Stepwise mutation of a minibinder against a Chromatiaceae RNA helicase

The starting design was an 82-residue minibinder with three strands and two helices, and the calculation found no reliable way to seat it on its target. That target was an ATP-dependent RNA helicase from Chromatiaceae, possibly a single domain of the protein. All structures here were computed, and every statement about binding is a prediction from a modeled interface, not a measurement.

Target sequence: MQQLIDQLKADDLQRLDPPVLELRLGELIRLYTSHCTSELADSVARHLEALYLHPEVSSNTAQQCALRRFAAHWRWLAARHRDGAPAATLRA

Starting binder sequence: GKASITIESEEALDFDGIPVAMASLRLGNGEEALVWFFGPSEEEAEERLRRAIRALKAAIPDVTQDDVAELILEAWREARAQ

Here is the predicted structure of the unmutated complex.
Amino acid sequence: MQQLIDQLKADDLQRLDPPVLELRLGELIRLYTSHCTSELADSVARHLEALYLHPEVSSNTAQQCALRRFAAHWRWLAARHRDGAPAATLRA
Amino acid sequence: GKASITIESEEALDFDGIPVAMASLRLGNGEEALVWFFGPSEEEAEERLRRAIRALKAAIPDVTQDDVAELILEAWREARAQ
Repeated sequence: MQQLIDQLKADDLQRLDPPVLELRLGELIRLYTSHCTSELADSVARHLEALYLHPEVSSNTAQQCALRRFAAHWRWLAARHRDGAPAATLRA
Repeated sequence: GKASITIESEEALDFDGIPVAMASLRLGNGEEALVWFFGPSEEEAEERLRRAIRALKAAIPDVTQDDVAELILEAWREARAQ
């Protein structure tokens, strides 16, 4: 788990094609439901940001808008985890 | 009225065959909140979204962004346990 998180942090997301970003997003979202951490939420946000900034995606305004809102929410989730109170109770 | 929640948009996204259903809400305090779920199928993701929105609408009077986040995270935890 931690090794996978470290690898995702180190990747140059701007060089990845949209299909690769989408594959990783699926994996990251599934991991987040099992390990609700700020690090996973940050990784989801960074991948969403790379996706909506990608030239092939940014030409589709509706898709870009939906992805931007989703990314902003994940940044909010990550900040909420770091703020501590509700995030600390996510582990049962 | 009081503490009402308005659905401003609903969106569906697909990440490599993983459907995500999400809705943008306007809360009674003027804040926006995003509710989203994914599932093994589009139908289940949408059903989870509808249940969460119904629960939020029933949680009167002052739903905040933090309340929405807690509801979503609790619902995800429950879905995972099943």

Each round mutated the current lead, meaning the best design up to that point.

Round 1. W36L, in the binder's third strand, was predicted to impair binding. The mutation exchanged a broad aromatic ring for a smaller aliphatic side chain. Neither version could be placed on the target with confidence, so no contact could explain the difference, and the starting design remained the current lead.

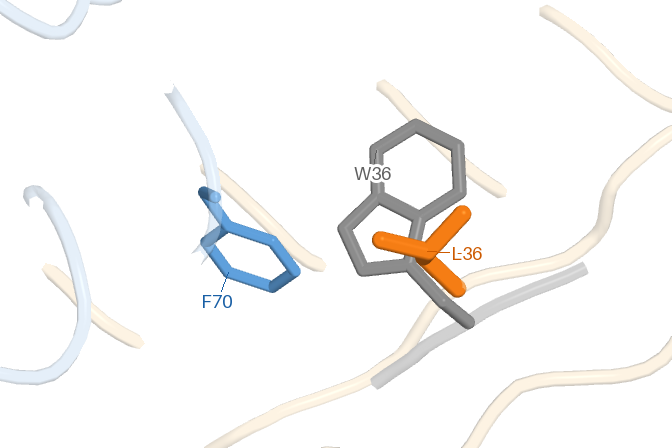
W36L near target F70, with the old binder laid onto the new pose and the old side chain in gray, the new one in orange and the target in blue. Dashes in these pictures mark polar contacts in a single prediction; the text counts only contacts that most of the models share.

Round 2. A69Y, in the second helix, was favored by the calculation. The alanine design had lacked a dependable pose, but this one settled onto the target with the tyrosine against target W76 and L77. A large ring can cover hydrophobic surface that a methyl group cannot reach, and it probably gave the helix an anchor. A69Y was carried forward.

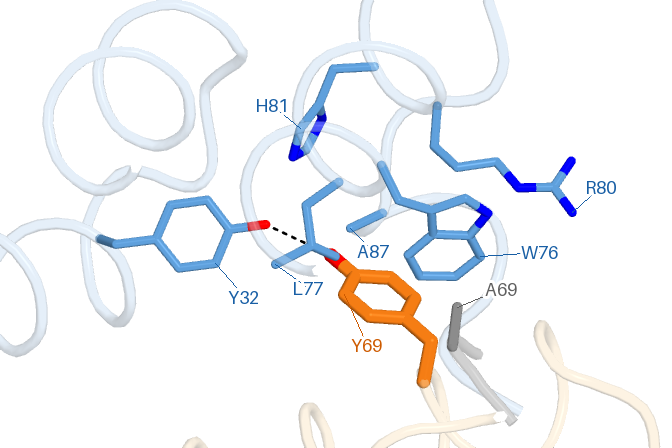
A69Y among target Y32, W76, L77, R80, H81 and A87.

Round 3. D14Q, in the first strand, left predicted binding essentially unchanged. Aspartate and glutamine both only grazed target E22, so removing the negative charge seemed to matter little. Elsewhere, binder M22 gained a contact with target A66 and binder F38 with target R30, without a net benefit. The mutation was not kept.

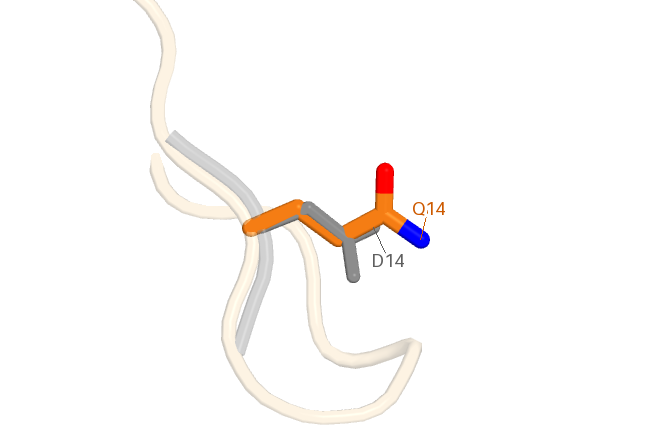
D14Q, with no target residue near enough to be drawn.

Round 4. With S9E in the first strand and E74D in the second helix, predicted binding was weaker. Binder S9 had made a hydrogen bond to target R69, while binder E74 had no consistent partner on the target. Glutamate might seem a natural match for arginine, yet the variant had no trustworthy pose. Disturbing the serine's hydrogen bond was one possible cause and aspartate's poorer fit in helices another. Both mutations were dropped.

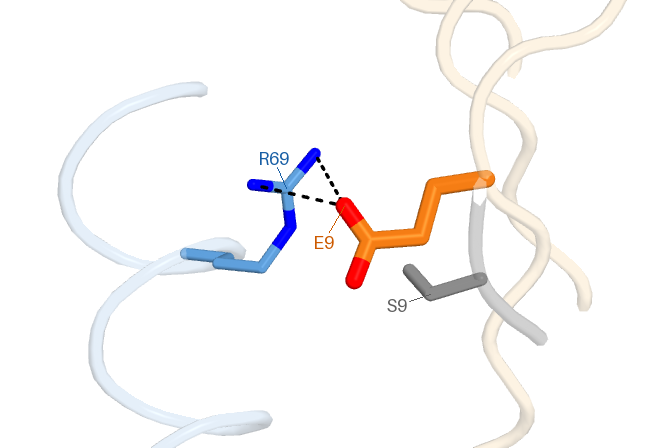
S9E beside target R69.

Round 5. Q65E and E70R, both in the second helix, were disfavored by the calculation. Binder Q65 had rested on target W76 and binder E70 on target L90, and after the mutations the binder's placement became uncertain. Target R80 lay nearby, so turning binder position 70 from negative to positive may have introduced repulsion, although neither mutation was tested alone. The current lead stood.

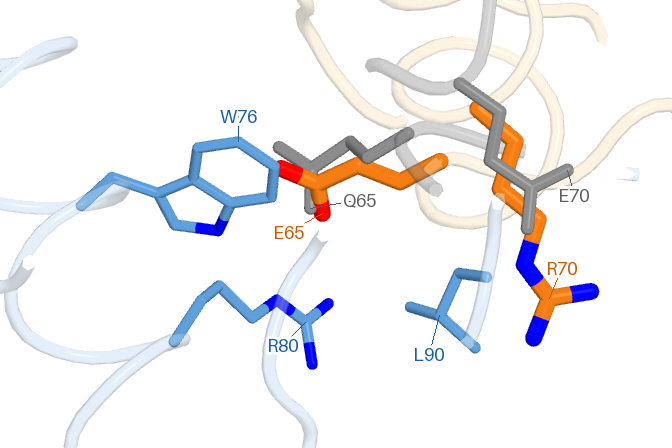
E70R and Q65E near target W76, R80 and L90, with the variant laid onto the earlier design's pose.

Round 6. D16F, in the loop after the first strand, and W36N were together predicted to impair binding severely. In the current lead, binder D16 lay against target L23. Binder W36 nestled among target I29, F70, H73 and W74 and also formed a hydrogen bond to H73. The variant had no clear pose. A small polar asparagine would be a poor filler for that largely aromatic patch, but the bulky loop substitution could have contributed too.

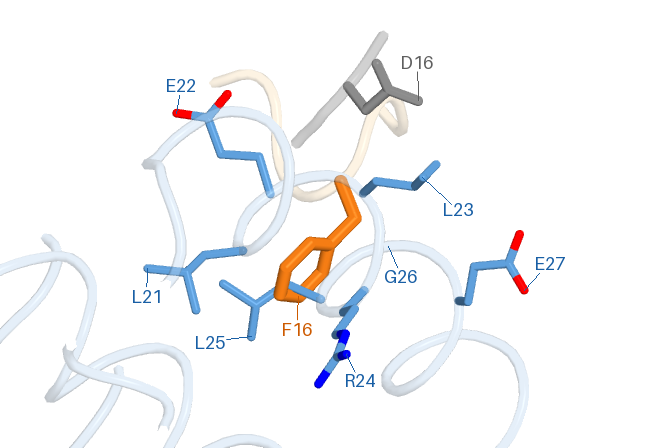
D16F near target residues L21 through E27, with the variant laid onto the earlier design's pose.

Round 7. W36T alone was expected to give a weaker binder. Without the tryptophan's contacts to target I29, F70, H73 and W74, the design could no longer be positioned reliably. Threonine generally suits a strand, so the likelier problem was its short reach, far less than the indole ring had needed to span those residues.

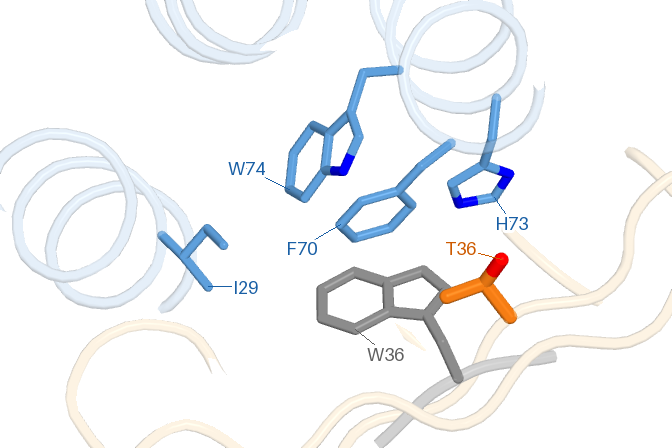
W36T with target I29, F70, H73 and W74.

Round 8. W36L, now paired with R80Q in the second helix, made predicted binding much weaker. Binder R80 had lain against target T33 and hydrogen-bonded to target S34, so the pair altered both that site and the tryptophan's, and no convincing pose remained. Leucine kept position 36 hydrophobic but offered neither a flat ring nor a side-chain hydrogen bond. The loss could not be divided between the mutations, though every variant lacking binder W36 had been disfavored.

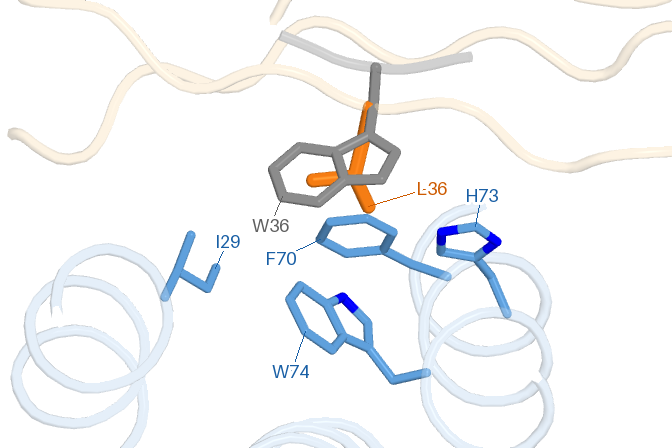
W36L near target I29, F70, H73 and W74, with the variant laid onto the earlier design's pose.

Round 9. D16L was strongly disfavored by the calculation. Because the aspartate had touched target L23, a leucine could have looked like a better hydrophobic partner, but the binder lost its defined placement. The loop may have had little room for bulk, or may have needed a turn that aspartate adopts more readily. This also suggested that D16F could have done part of the damage in round 6.

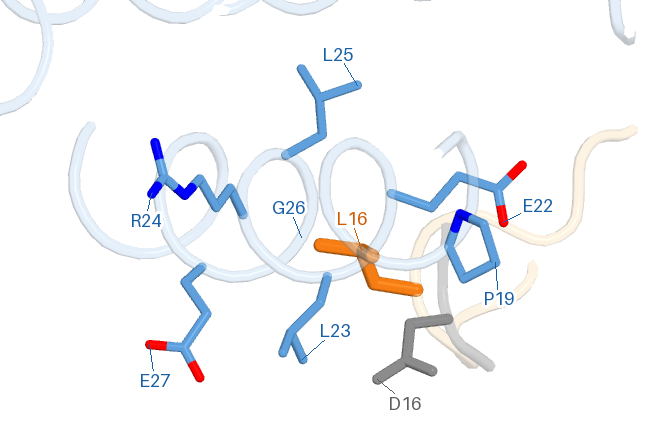
D16L near target P19 and E22 through E27, with the variant laid onto the earlier design's pose.

Round 10. L13A, in the first strand, was expected to produce a much weaker binder. The leucine had packed against target A66 and L67, whereas the alanine variant could not be seated with any certainty. Shortening the side chain probably removed hydrophobic support for this strand. The current lead still carried only A69Y.

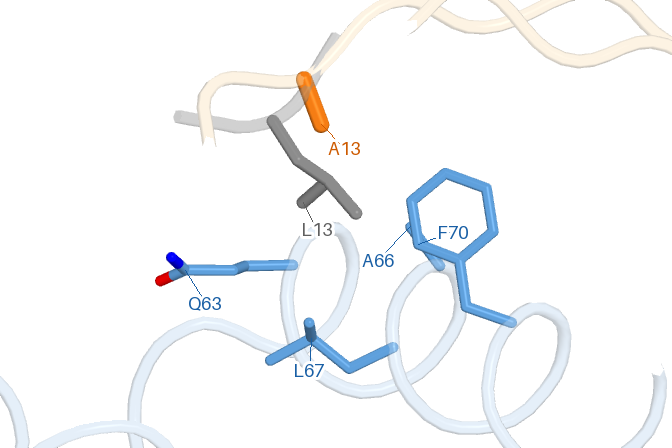
L13A with target Q63, A66, L67 and F70.

Round 11. I18T, in the second strand, was predicted to improve binding. Isoleucine had leaned on target G26 and R30. Threonine kept the G26 contact and made a hydrogen bond to R30, so a similarly branched side chain with a hydroxyl appeared better suited to this partly polar spot. Binder V20, M22 and F38 also gained packing against target F70, A66 and R30, respectively. The last two contacts had appeared without benefit in round 3, making them less likely explanations. I18T joined the current lead.

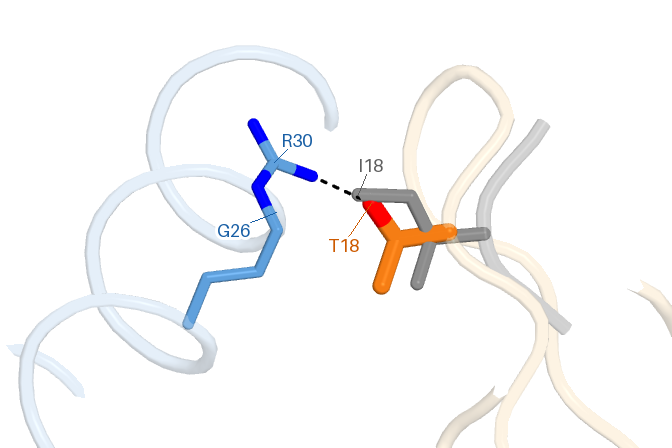
I18T beside target G26 and R30.

Round 12. With D16G in the loop and F38L in the third strand, predicted binding was stronger. Glycine only brushed target E22 and L23, where aspartate had packed. At binder position 38, the contacts shifted from target R30 and T33 to I29 and R30. Binder W36 gained target Y32 and T33, while binder L13 loosened its hold on target L67. A more flexible loop and a smaller neighbor may have let the tryptophan settle further, but neither mutation could be credited separately. Both were carried forward.

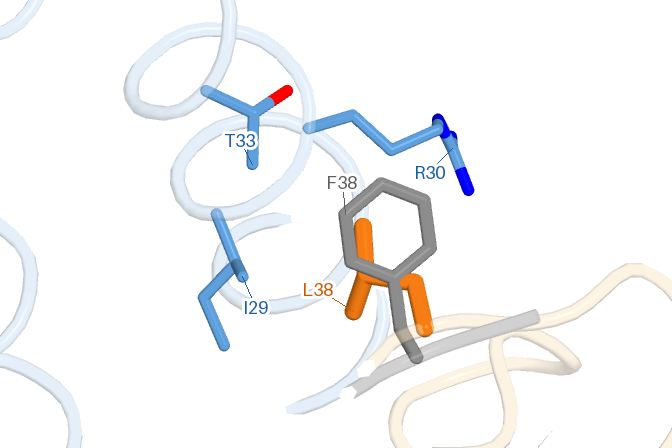
F38L with target I29, R30 and T33.

Round 13. F15L in the first strand, together with G16R and T18E, was predicted to weaken binding greatly. Binder F15 had reached target E22, L25, I29, L48, L67 and F70, and leucine retained only the first two. The new arginine packed against target P19 and E22, where glycine had made little contact. The glutamate stayed on target G26 and replaced the hydrogen bond to target R30 with a salt bridge. Elsewhere, binder W36 lost its packing on target H73, and binder R80 lost its packing on target S34 and came near the like-charged target R30. The salt bridge evidently did not offset the combined changes, among which the vacated hydrophobic pocket and the bulkier loop were plausible culprits.

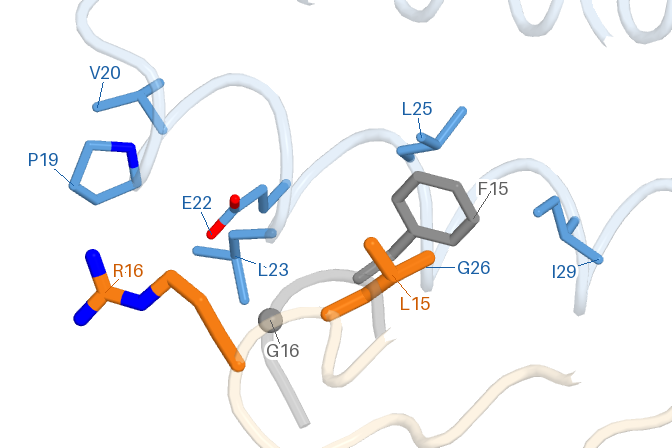
F15L and G16R with target P19, V20, E22, L23, L25, G26 and I29.

Round 14. A52L, in the first helix, was disfavored by the calculation. Neither residue made a lasting contact with the target, although binder W36 lost its packing against target Y32. The larger side chain might have shifted the binder's own fold, but the contacts gave no direct explanation. Alanine was retained.

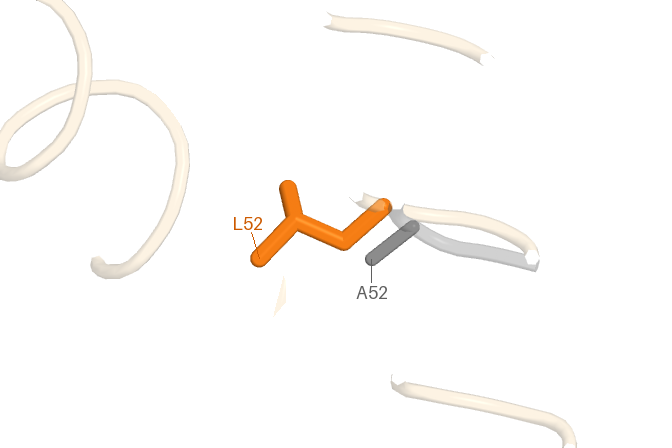
A52L, with no target residue within drawing distance.

Round 15. F15Y, combined with L73R in the second helix, was predicted to impair binding. Tyrosine touched the same target residues as phenylalanine, and arginine packed against target C36, which leucine had only skimmed. Since no contact was lost, one reasonable inference was that burying a hydroxyl among target L25, I29, L48, L67 and F70 was costly. An effect of the arginine could not be excluded, and neither mutation was kept.

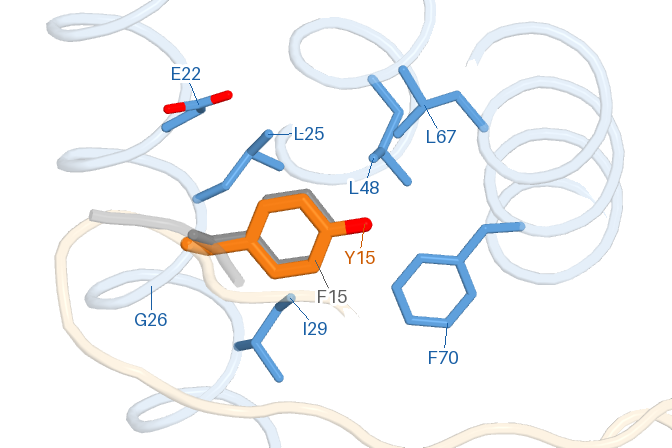
F15Y among target E22, L25, G26, I29, L48, L67 and F70.

Round 16. L13Q, S24A in the second strand, and R80Y were together expected to yield a weaker binder. Binder L13 by now only grazed target A66, L67 and F70, and glutamine made similarly light contact with target E22, Q63 and L67. Binder position 24 barely reached target R69 in either form. Tyrosine kept the arginine's contact with target T33 but lost the packing and hydrogen bond to target S34, and binder M22 came away from target A66. Those losses may have explained the result, though no single mutation could be blamed. The current lead was unchanged.

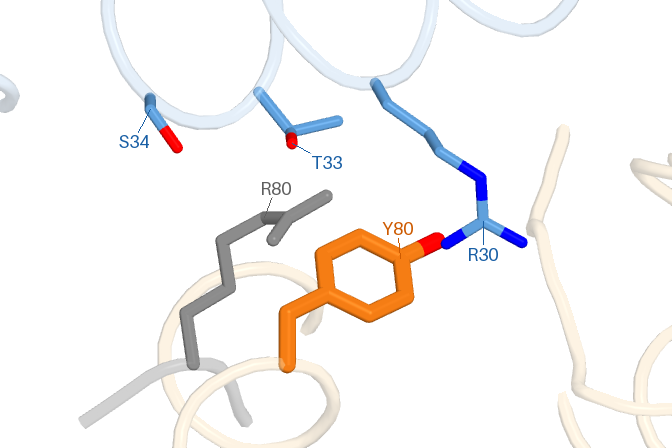
R80Y with target R30, T33 and S34.

Round 17. P40D, in the loop after the third strand, with Q65R and L73K in the second helix, was favored by the calculation. Binder position 40 had no steady contact with the target before or after. Arginine lay on target W76 as glutamine had, lysine turned a glancing contact with target C36 into packing, and binder V20 lost its contact with target F70. Attraction between the arginine's positive charge and the tryptophan ring may have helped, as may the lysine's reach, but the contributions were not separated. All three mutations were kept.

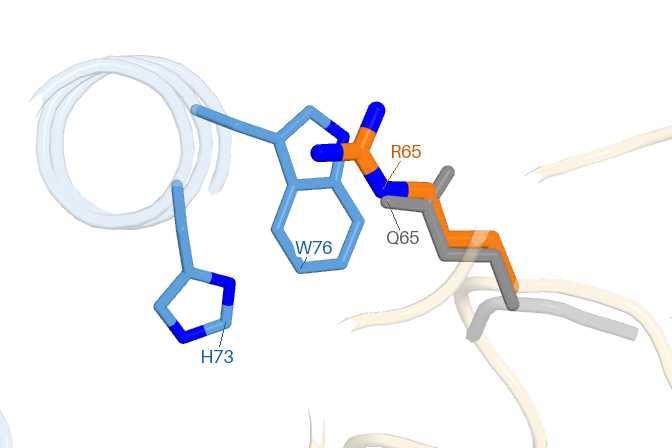
Q65R beside target H73 and W76.

The round 17 design was the best overall, carrying D16G, I18T, F38L, P40D, Q65R, A69Y and L73K. Its predicted binding was far stronger than that of the starting design, and its interface was modeled with confidence.

Final binder sequence: GKASITIESEEALDFGGTPVAMASLRLGNGEEALVWFLGDSEEEAEERLRRAIRALKAAIPDVTRDDVYELIKEAWREARAQ

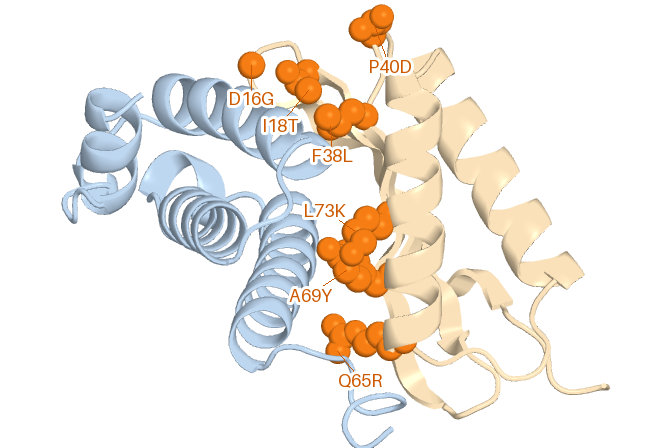
The whole final complex, with the target in pale blue, the binder in pale orange and the side chains that differ from the start as orange spheres.

Against this target, the predictions favored three aromatic anchors on the binder. F15 filled the hydrophobic pocket of target L25, I29, L48, L67 and F70. W36 spanned target I29, Y32, T33, F70, H73 and W74, with a hydrogen bond to H73. Y69 covered target W76, L77 and R80 and hydrogen-bonded to target Y32. Binder M22, L34, L38 and W76 supplied further nonpolar packing.

Around these anchors, the predictions favored a small hydrogen-bonding threonine at binder position 18, facing target R30. As parts of combined changes, they also favored glycine at binder position 16, leucine at 38 and long positive side chains at 65 and 73. The final model paired binder E11 with target R69, and binder D66 and E70 with target R80, though these salt bridges were never tested individually. The calculations argued against shrinking binder W36, cutting binder L13 to alanine, placing a bulky hydrophobic residue at position 16 and enlarging position 52 to leucine. Less certainly, because the evidence came only from combined mutations, they also disfavored making binder F15 smaller or more polar and giving up the hydrogen bonds seen at binder S9 and R80.